Designing a helical binder for a leucine-rich repeat protein

A tryptophan offers its broad ring from a strand of the target, a leucine-rich repeat protein from Planctomycetia, with a second tryptophan close by. The binder is a helical miniprotein of 82 residues. All structures here are computed, and every change in binding is a prediction rather than a measurement.

Target sequence: MLVVHSGCGKPTKAVNSGDAICLAGLAPYHDTHKIDENGRVIEVTLEGRQVDDAALIHLQNLSELRRLSLYGSSITDEGLTKLSGLKYLEGLGLGKTQITDHGLIHLEKMPSLHWVWLTEDPQITDQAVENLKKKALPGLTVYR

Starting binder: MTREEKRSRAFKLLERIAMALGEEVGSEDEEFSEVLRVLFDAVKEGRRPRDGSVDEDEVAKNNPELRELLAELREVLEELEQ

Backbone model:
Amino acid sequence: MLVVHSGCGKPTKAVNSGDAICLAGLAPYHDTHKIDENGRVIEVTLEGRQVDDAALIHLQNLSELRRLSLYGSSITDEGLTKLSGLKYLEGLGLGKTQITDHGLIHLEKMPSLHWVWLTEDPQITDQAVENLKKKALPGLTVYR
Amino acid sequence: MTREEKRSRAFKLLERIAMALGEEVGSEDEEFSEVLRVLFDAVKEGRRPRDGSVDEDEVAKNNPELRELLAELREVLEELEQ
Repeated sequence: MLVVHSGCGKPTKAVNSGDAICLAGLAPYHDTHKIDENGRVIEVTLEGRQVDDAALIHLQNLSELRRLSLYGSSITDEGLTKLSGLKYLEGLGLGKTQITDHGLIHLEKMPSLHWVWLTEDPQITDQAVENLKKKALPGLTVYR
Repeated sequence: MTREEKRSRAFKLLERIAMALGEEVGSEDEEFSEVLRVLFDAVKEGRRPRDGSVDEDEVAKNNPELRELLAELREVLEELEQ
């Protein structure tokens, strides 16, 4: 299926009703998002210290989500477990978060993940990144 | 803005660029990996990318958001290079 965005112009599709419920839960966190031609949410950005693990509960049912940035947020390793059902998630931004070496275990089995950002996470060790690269599905790029 | 604050802003922009670029070319495409590697290395080194290493006009021709993000990154990297 071709994923189409209208070039950052006006949205051209109505949001799927189930996805709209998820977006309503995210709105207090001041999310931005993009939808595909079928009205499914395919991209979400949630930035800033107010974004915590509770915010991630609202992502669980965005079943078509492809890209997620959590840059600068207060999410923890436990929050990452809420992303385990996102079978199409290709890209995940975790720069400047509270994720530790143990949290990287949750990324190892993500079936579609092609890139992850771990920049500005000094609490994550080189050994943990090397372990992730060895255990994750082939083709994962880690930006650290 | 301190040097470290500028680098942090640049890393934030890179995550946004990865999001927008993934929409345009797909995450498995070699162009995706090549562009992001060039930009990532430049940010880590505090410098602009080499001339011609990323054709910003071609990469962002159909994506105004990506074009704006790339322009913002270029401005930050020019400041870091000084």

The binder's first helix runs across the target's W117 and W115, and its second helix reaches toward the target's Y143. Each design is compared with the parent, the best design up to that point.

Which better describes the F11Y, K12R, A18S design: a stronger predicted binder than the parent, or a weaker one? Result: A stronger one, and it becomes the parent. On the first helix, Y11 still lies against the target's T119 and E120, and R12 keeps the salt bridge to E47. S18 preserves alanine's contact with both tryptophans and adds a hydrogen bond to W117. That bond may help, but the three mutations share the credit.

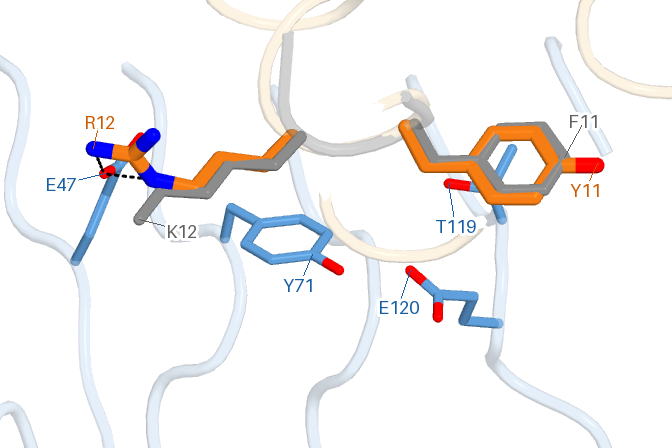
F11Y and K12R beside the target's E47, Y71, T119 and E120, with old side chains gray, new ones orange and target residues blue. Each close-up shows one of several predicted models, with close polar atoms joined by dashes; the text follows the consensus of the predictions, so the two can differ.

Is the Y11W, R12E design predicted to be a stronger or weaker binder than the parent? Result: Neither, about on par, so the parent stays. The larger W11 reaches the target's W117, while E12 replaces the salt bridge to E47 with a like-charge pairing. A gain may offset a loss, or both may matter little.

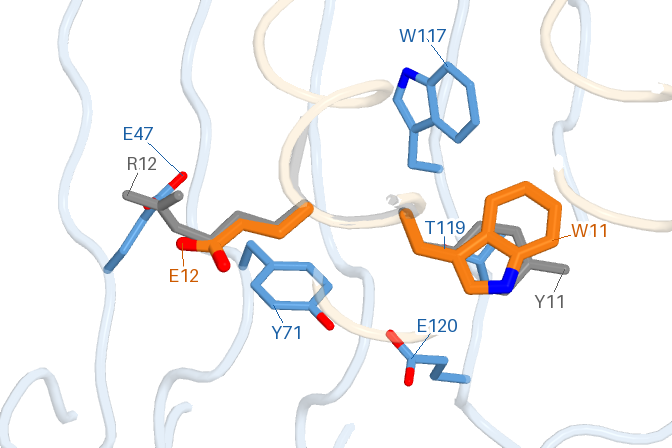
Y11W and R12E with the target's E47, Y71, W117, T119 and E120.

What do L14I and R16K do to the computed strength of the complex? Result: Nothing notable, and neither is kept. On the first helix, I14 meets the target's W117 as leucine does, and K16, like arginine, only grazes E47. Both mutations conserve the side chain's chemistry.

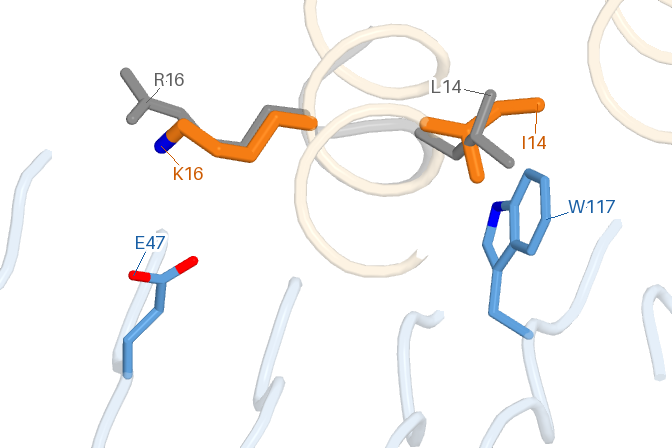
L14I and R16K near the target's E47 and W117.

Is the Y11N, S27L, E65Q design expected to bind less well than the parent? Result: Yes, less well, and it is dropped. N11 keeps the same neighbors with a smaller surface. In the binder's loop, leucine cannot make the hydrogen bonds from S27 to the target's E90 and W115. On the fourth helix, Q65 reduces a salt bridge with the target's K34 to a hydrogen bond. Any of these could contribute.

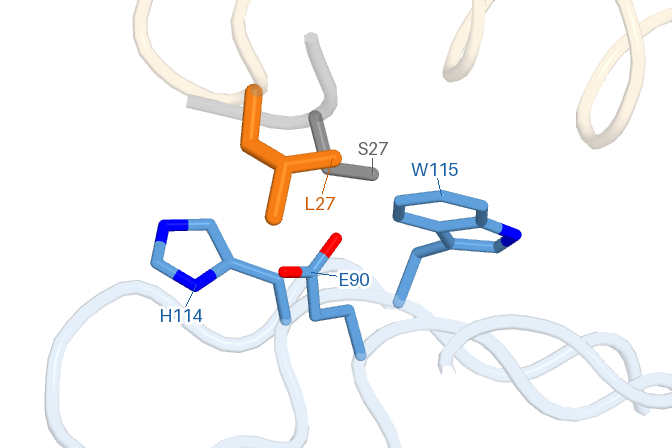
S27L beside the target's E90, H114 and W115.

Which describes the S18A, G22A, P64E design in the prediction: a stronger binder or a weaker one? Result: Neither; it is equivalent, and the parent stands. A18 gives up the hydrogen bond to the target's W117, A22 on the same helix just brushes R67 and W115, and position 64 makes no lasting contact before or after. The S18 bond therefore seems dispensable in this combination.

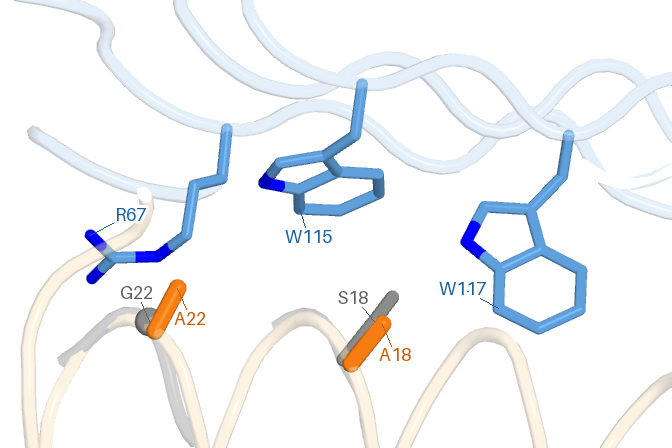
S18A and G22A with the target's R67, W115 and W117.

Is the L14H, F32L design a stronger or weaker predicted binder? Result: Much weaker, and it is discarded. H14 trades leucine's nonpolar contact with the target's W117 for a hydrogen bond and touches Y143. On the second helix, L32 loses phenylalanine's contact with W115. The binder shifts, and its E15 loses contacts with Y71 and G95. Disturbing the cover over both tryptophans is a plausible cause.

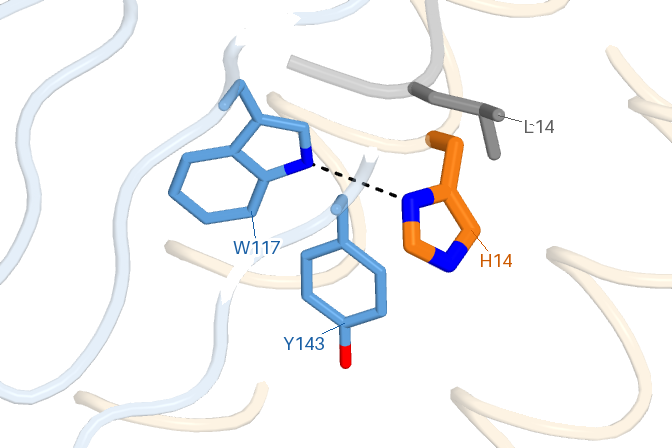
L14H beside the target's W117 and Y143.

What do Y11H and L14Q do to the modelled strength of the complex? Result: They weaken it and are not kept. H11 still meets the target's T119 and E120, and Q14 still meets W117, but the binder's F40 loses touch with T119. The contacts explain little, though a polar amide probably suits the tryptophan ring less well than leucine does.

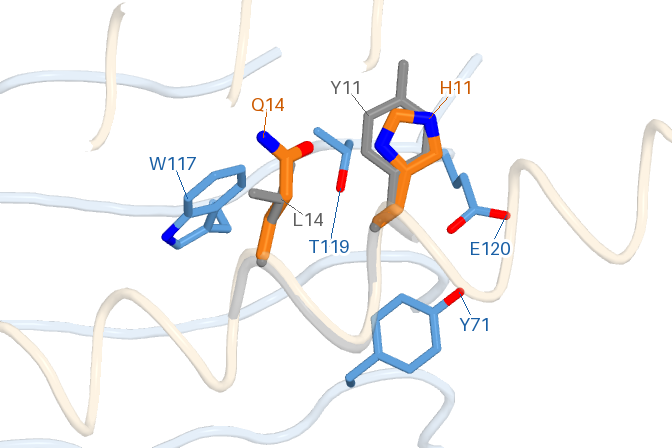
Y11H and L14Q among the target's Y71, W117, T119 and E120.

Does the S8D, E24K design bind less well than the parent in the prediction? Result: Yes, so the parent remains. Early in the first helix, D8 gains a salt bridge to the target's K96 but loses serine's hydrogen bond to E120. Position 24 has no regular partner either way. Farther off, the binder's M19 loses its backbone hydrogen bond to R67, and E23 its salt bridge to K34. These losses may outweigh the new charge pair.

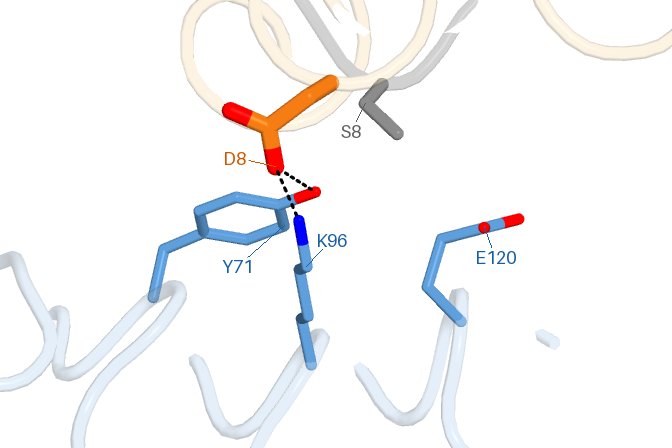
S8D with the target's Y71, K96 and E120.

Which better describes the E23M, E28Q design: stronger predicted binding, or weaker? Result: Neither, and the parent is unchanged. At the end of the first helix, M23 lies against the target's K34, I42 and R67. It gives up a salt bridge to K34 but also removes a like charge near E43, perhaps an even trade. In the loop, Q28 keeps the hydrogen bond to H114.

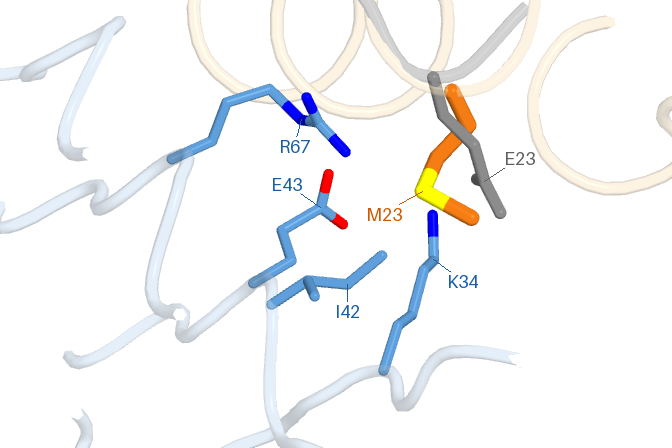
E23M among the target's K34, I42, E43 and R67.

Is the A20D, F32W, E65D design expected to be stronger or weaker than the parent? Result: Weaker, and it is set aside. The shorter D65 loses the target's K34. D20 on the first helix picks up that salt bridge, but sits near the acidic E43. W32 still touches W115, while the binder's S27 loses its hydrogen bond there. Charge repulsion and extra bulk are both possible causes.

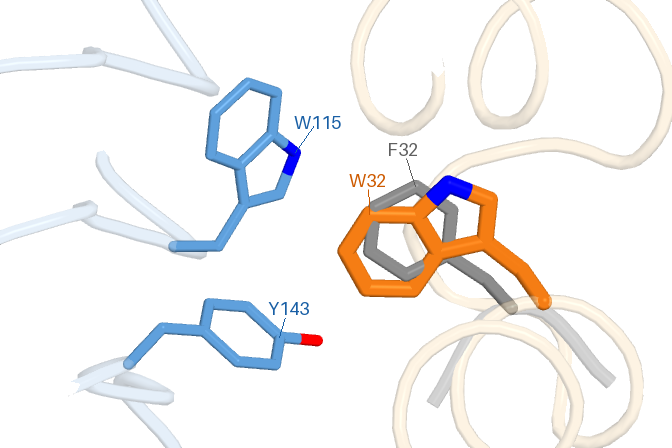
F32W near the target's W115 and Y143.

What do L14F and E15K do to the predicted strength of the complex? Result: They weaken it greatly and are dropped. No reliable bound arrangement emerges, so the new contacts are unknown. In the parent, L14 rests on the target's W117, and E15 hydrogen bonds to S69 and the backbone of G95. Enlarging one and reversing the other's charge may disrupt the center of the interface.

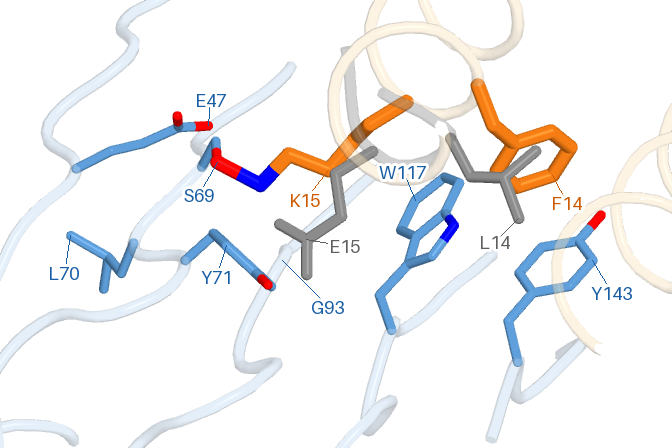
L14F and E15K with target residues including S69, Y71, G93 and W117.

Is the G22A, S33D design predicted to bind less well than the parent? Result: No, it binds better and becomes the parent. A22 sets a methyl group against the target's W115, and alanine generally favors a helix more than glycine does. On the second helix, D33 hydrogen bonds to H114, where serine has no steady partner. G22A brings no gain in its earlier combination, so D33 or the surrounding residues may matter.

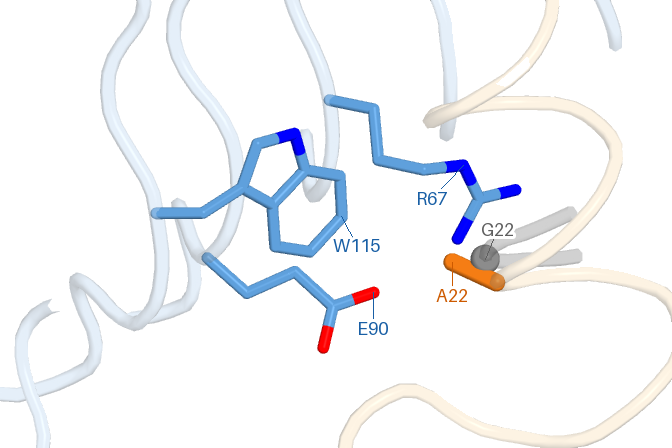
G22A near the target's R67, E90 and W115.

Which describes the R12K, E23D, F40I design: a stronger computed binder than this parent, or a weaker one? Result: Neither; it is equivalent and is not carried forward. K12 keeps the salt bridge to the target's E47, and D23 pairs with R67 as well as K34. On the second helix, I40 loses R144 but retains W117 and Y143, suggesting that an aromatic ring is optional here. The binder's D33 also loses its bond to H114, which its S27 and E28 side chains now engage.

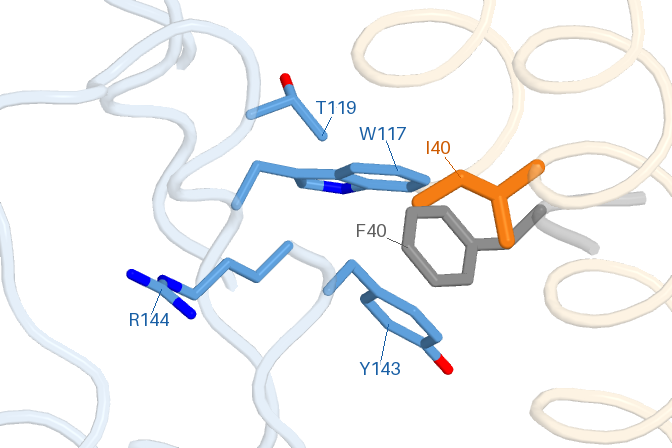
F40I with the target's W117, T119, Y143 and R144.

Is the S8G, R12K, E15D design a stronger or weaker binder in the model? Result: About on par, so the parent stays. G8 loses the hydrogen bond to the target's E120 but keeps the backbone bond to Y71, and K12 still pairs with E47. The shorter D15 loses Y71, G93 and G95 yet holds S69 and W117, which may be the contacts that count.

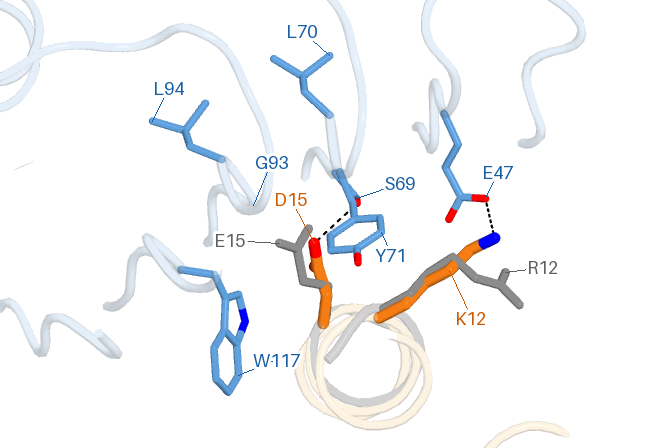
E15D and R12K with target residues including E47, S69, Y71 and W117.

What do F32Y and E65V do to the expected strength of the complex? Result: They weaken it, and neither is kept. Y32 adds a hydrogen bond to the target's W115 but loses H114, while the binder's S18, A22 and S27 each lose an interaction with W115. V65 cannot form the salt bridge to K34. Either mutation could be responsible.

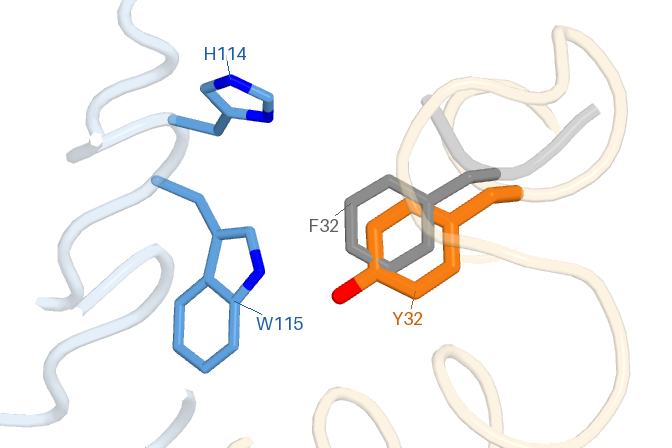
F32Y beside the target's H114 and W115.

Does the R12M, M19W design have poorer predicted binding than the parent? Result: Yes, and it is dropped. M12 keeps the target's Y71 but loses the salt bridge to E47. On the first helix, W19 spreads over more of the target's strands, reaching G91, G93 and both tryptophans, but loses the backbone hydrogen bond to R67. Since an earlier design tolerates losing the E47 pairing, the bulky ring is the likelier cause.

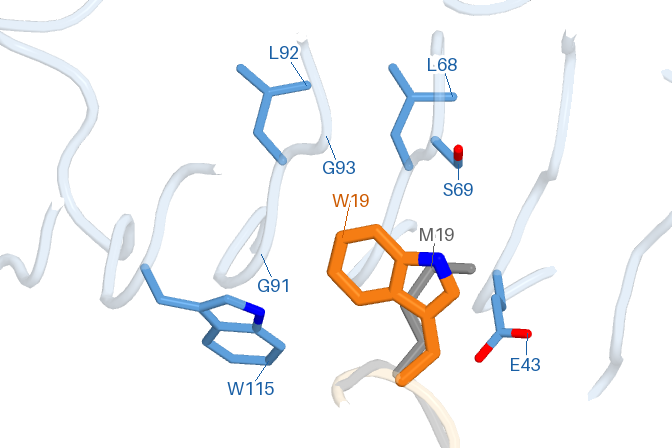
M19W among the target's E43, L68, S69, G91, L92, G93 and W115.

Which better describes the L14F, F32Y design: a stronger predicted binder, or a weaker one? Result: A far weaker one, and the parent stands. F14 touches the target's Y143 as well as W117, Y32 again loses H114, and the binder's S18 comes away from W115. Both designs containing L14F fall sharply, which suggests crowding at position 14, although neither tests it alone.

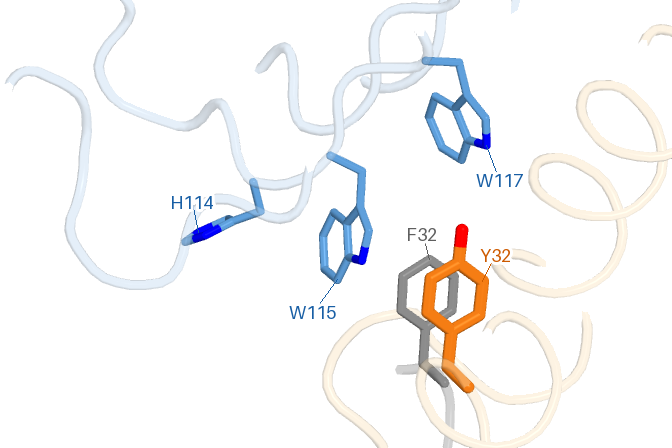
F32Y with the target's H114, W115 and W117.

The best design carries F11Y, K12R, A18S, G22A and S33D. It is predicted to bind better than the starting binder, with a confidently modelled interface.

Final binder: MTREEKRSRAYRLLERISMALAEEVGSEDEEFDEVLRVLFDAVKEGRRPRDGSVDEDEVAKNNPELRELLAELREVLEELEQ

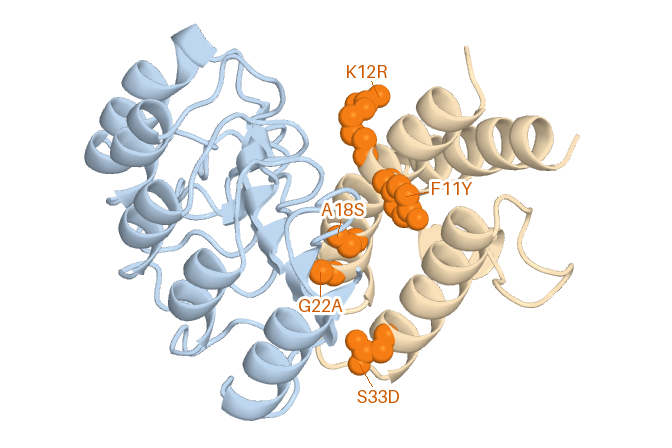
The final complex, with the target pale blue, the binder pale orange and side chains that differ from the start as orange spheres.

The predictions favor a binder that covers the target's W115 and W117 with closely fitting side chains: leucine or isoleucine at binder position 14, small residues at 18 and 22, phenylalanine at 32, and nonpolar residues at 36 and 40. Alongside these, they favor a large aromatic at 11 against T119 and E120, an acid at 15 bonding to S69, and methionine at 19. At the edges, the preferred design has S27 near the target's E90, D33 near H114 and E65 paired with K34, while positions 12 and 23 accept varied chemistry.

Because the mutations come in groups, the warnings are inferences too. The predictions argue against polar or aromatic residues at 14, aspartate at 8, lysine at 15, tryptophan at 19, and replacing F32 or E65. On this target, an added contact or salt bridge does not by itself improve predicted binding.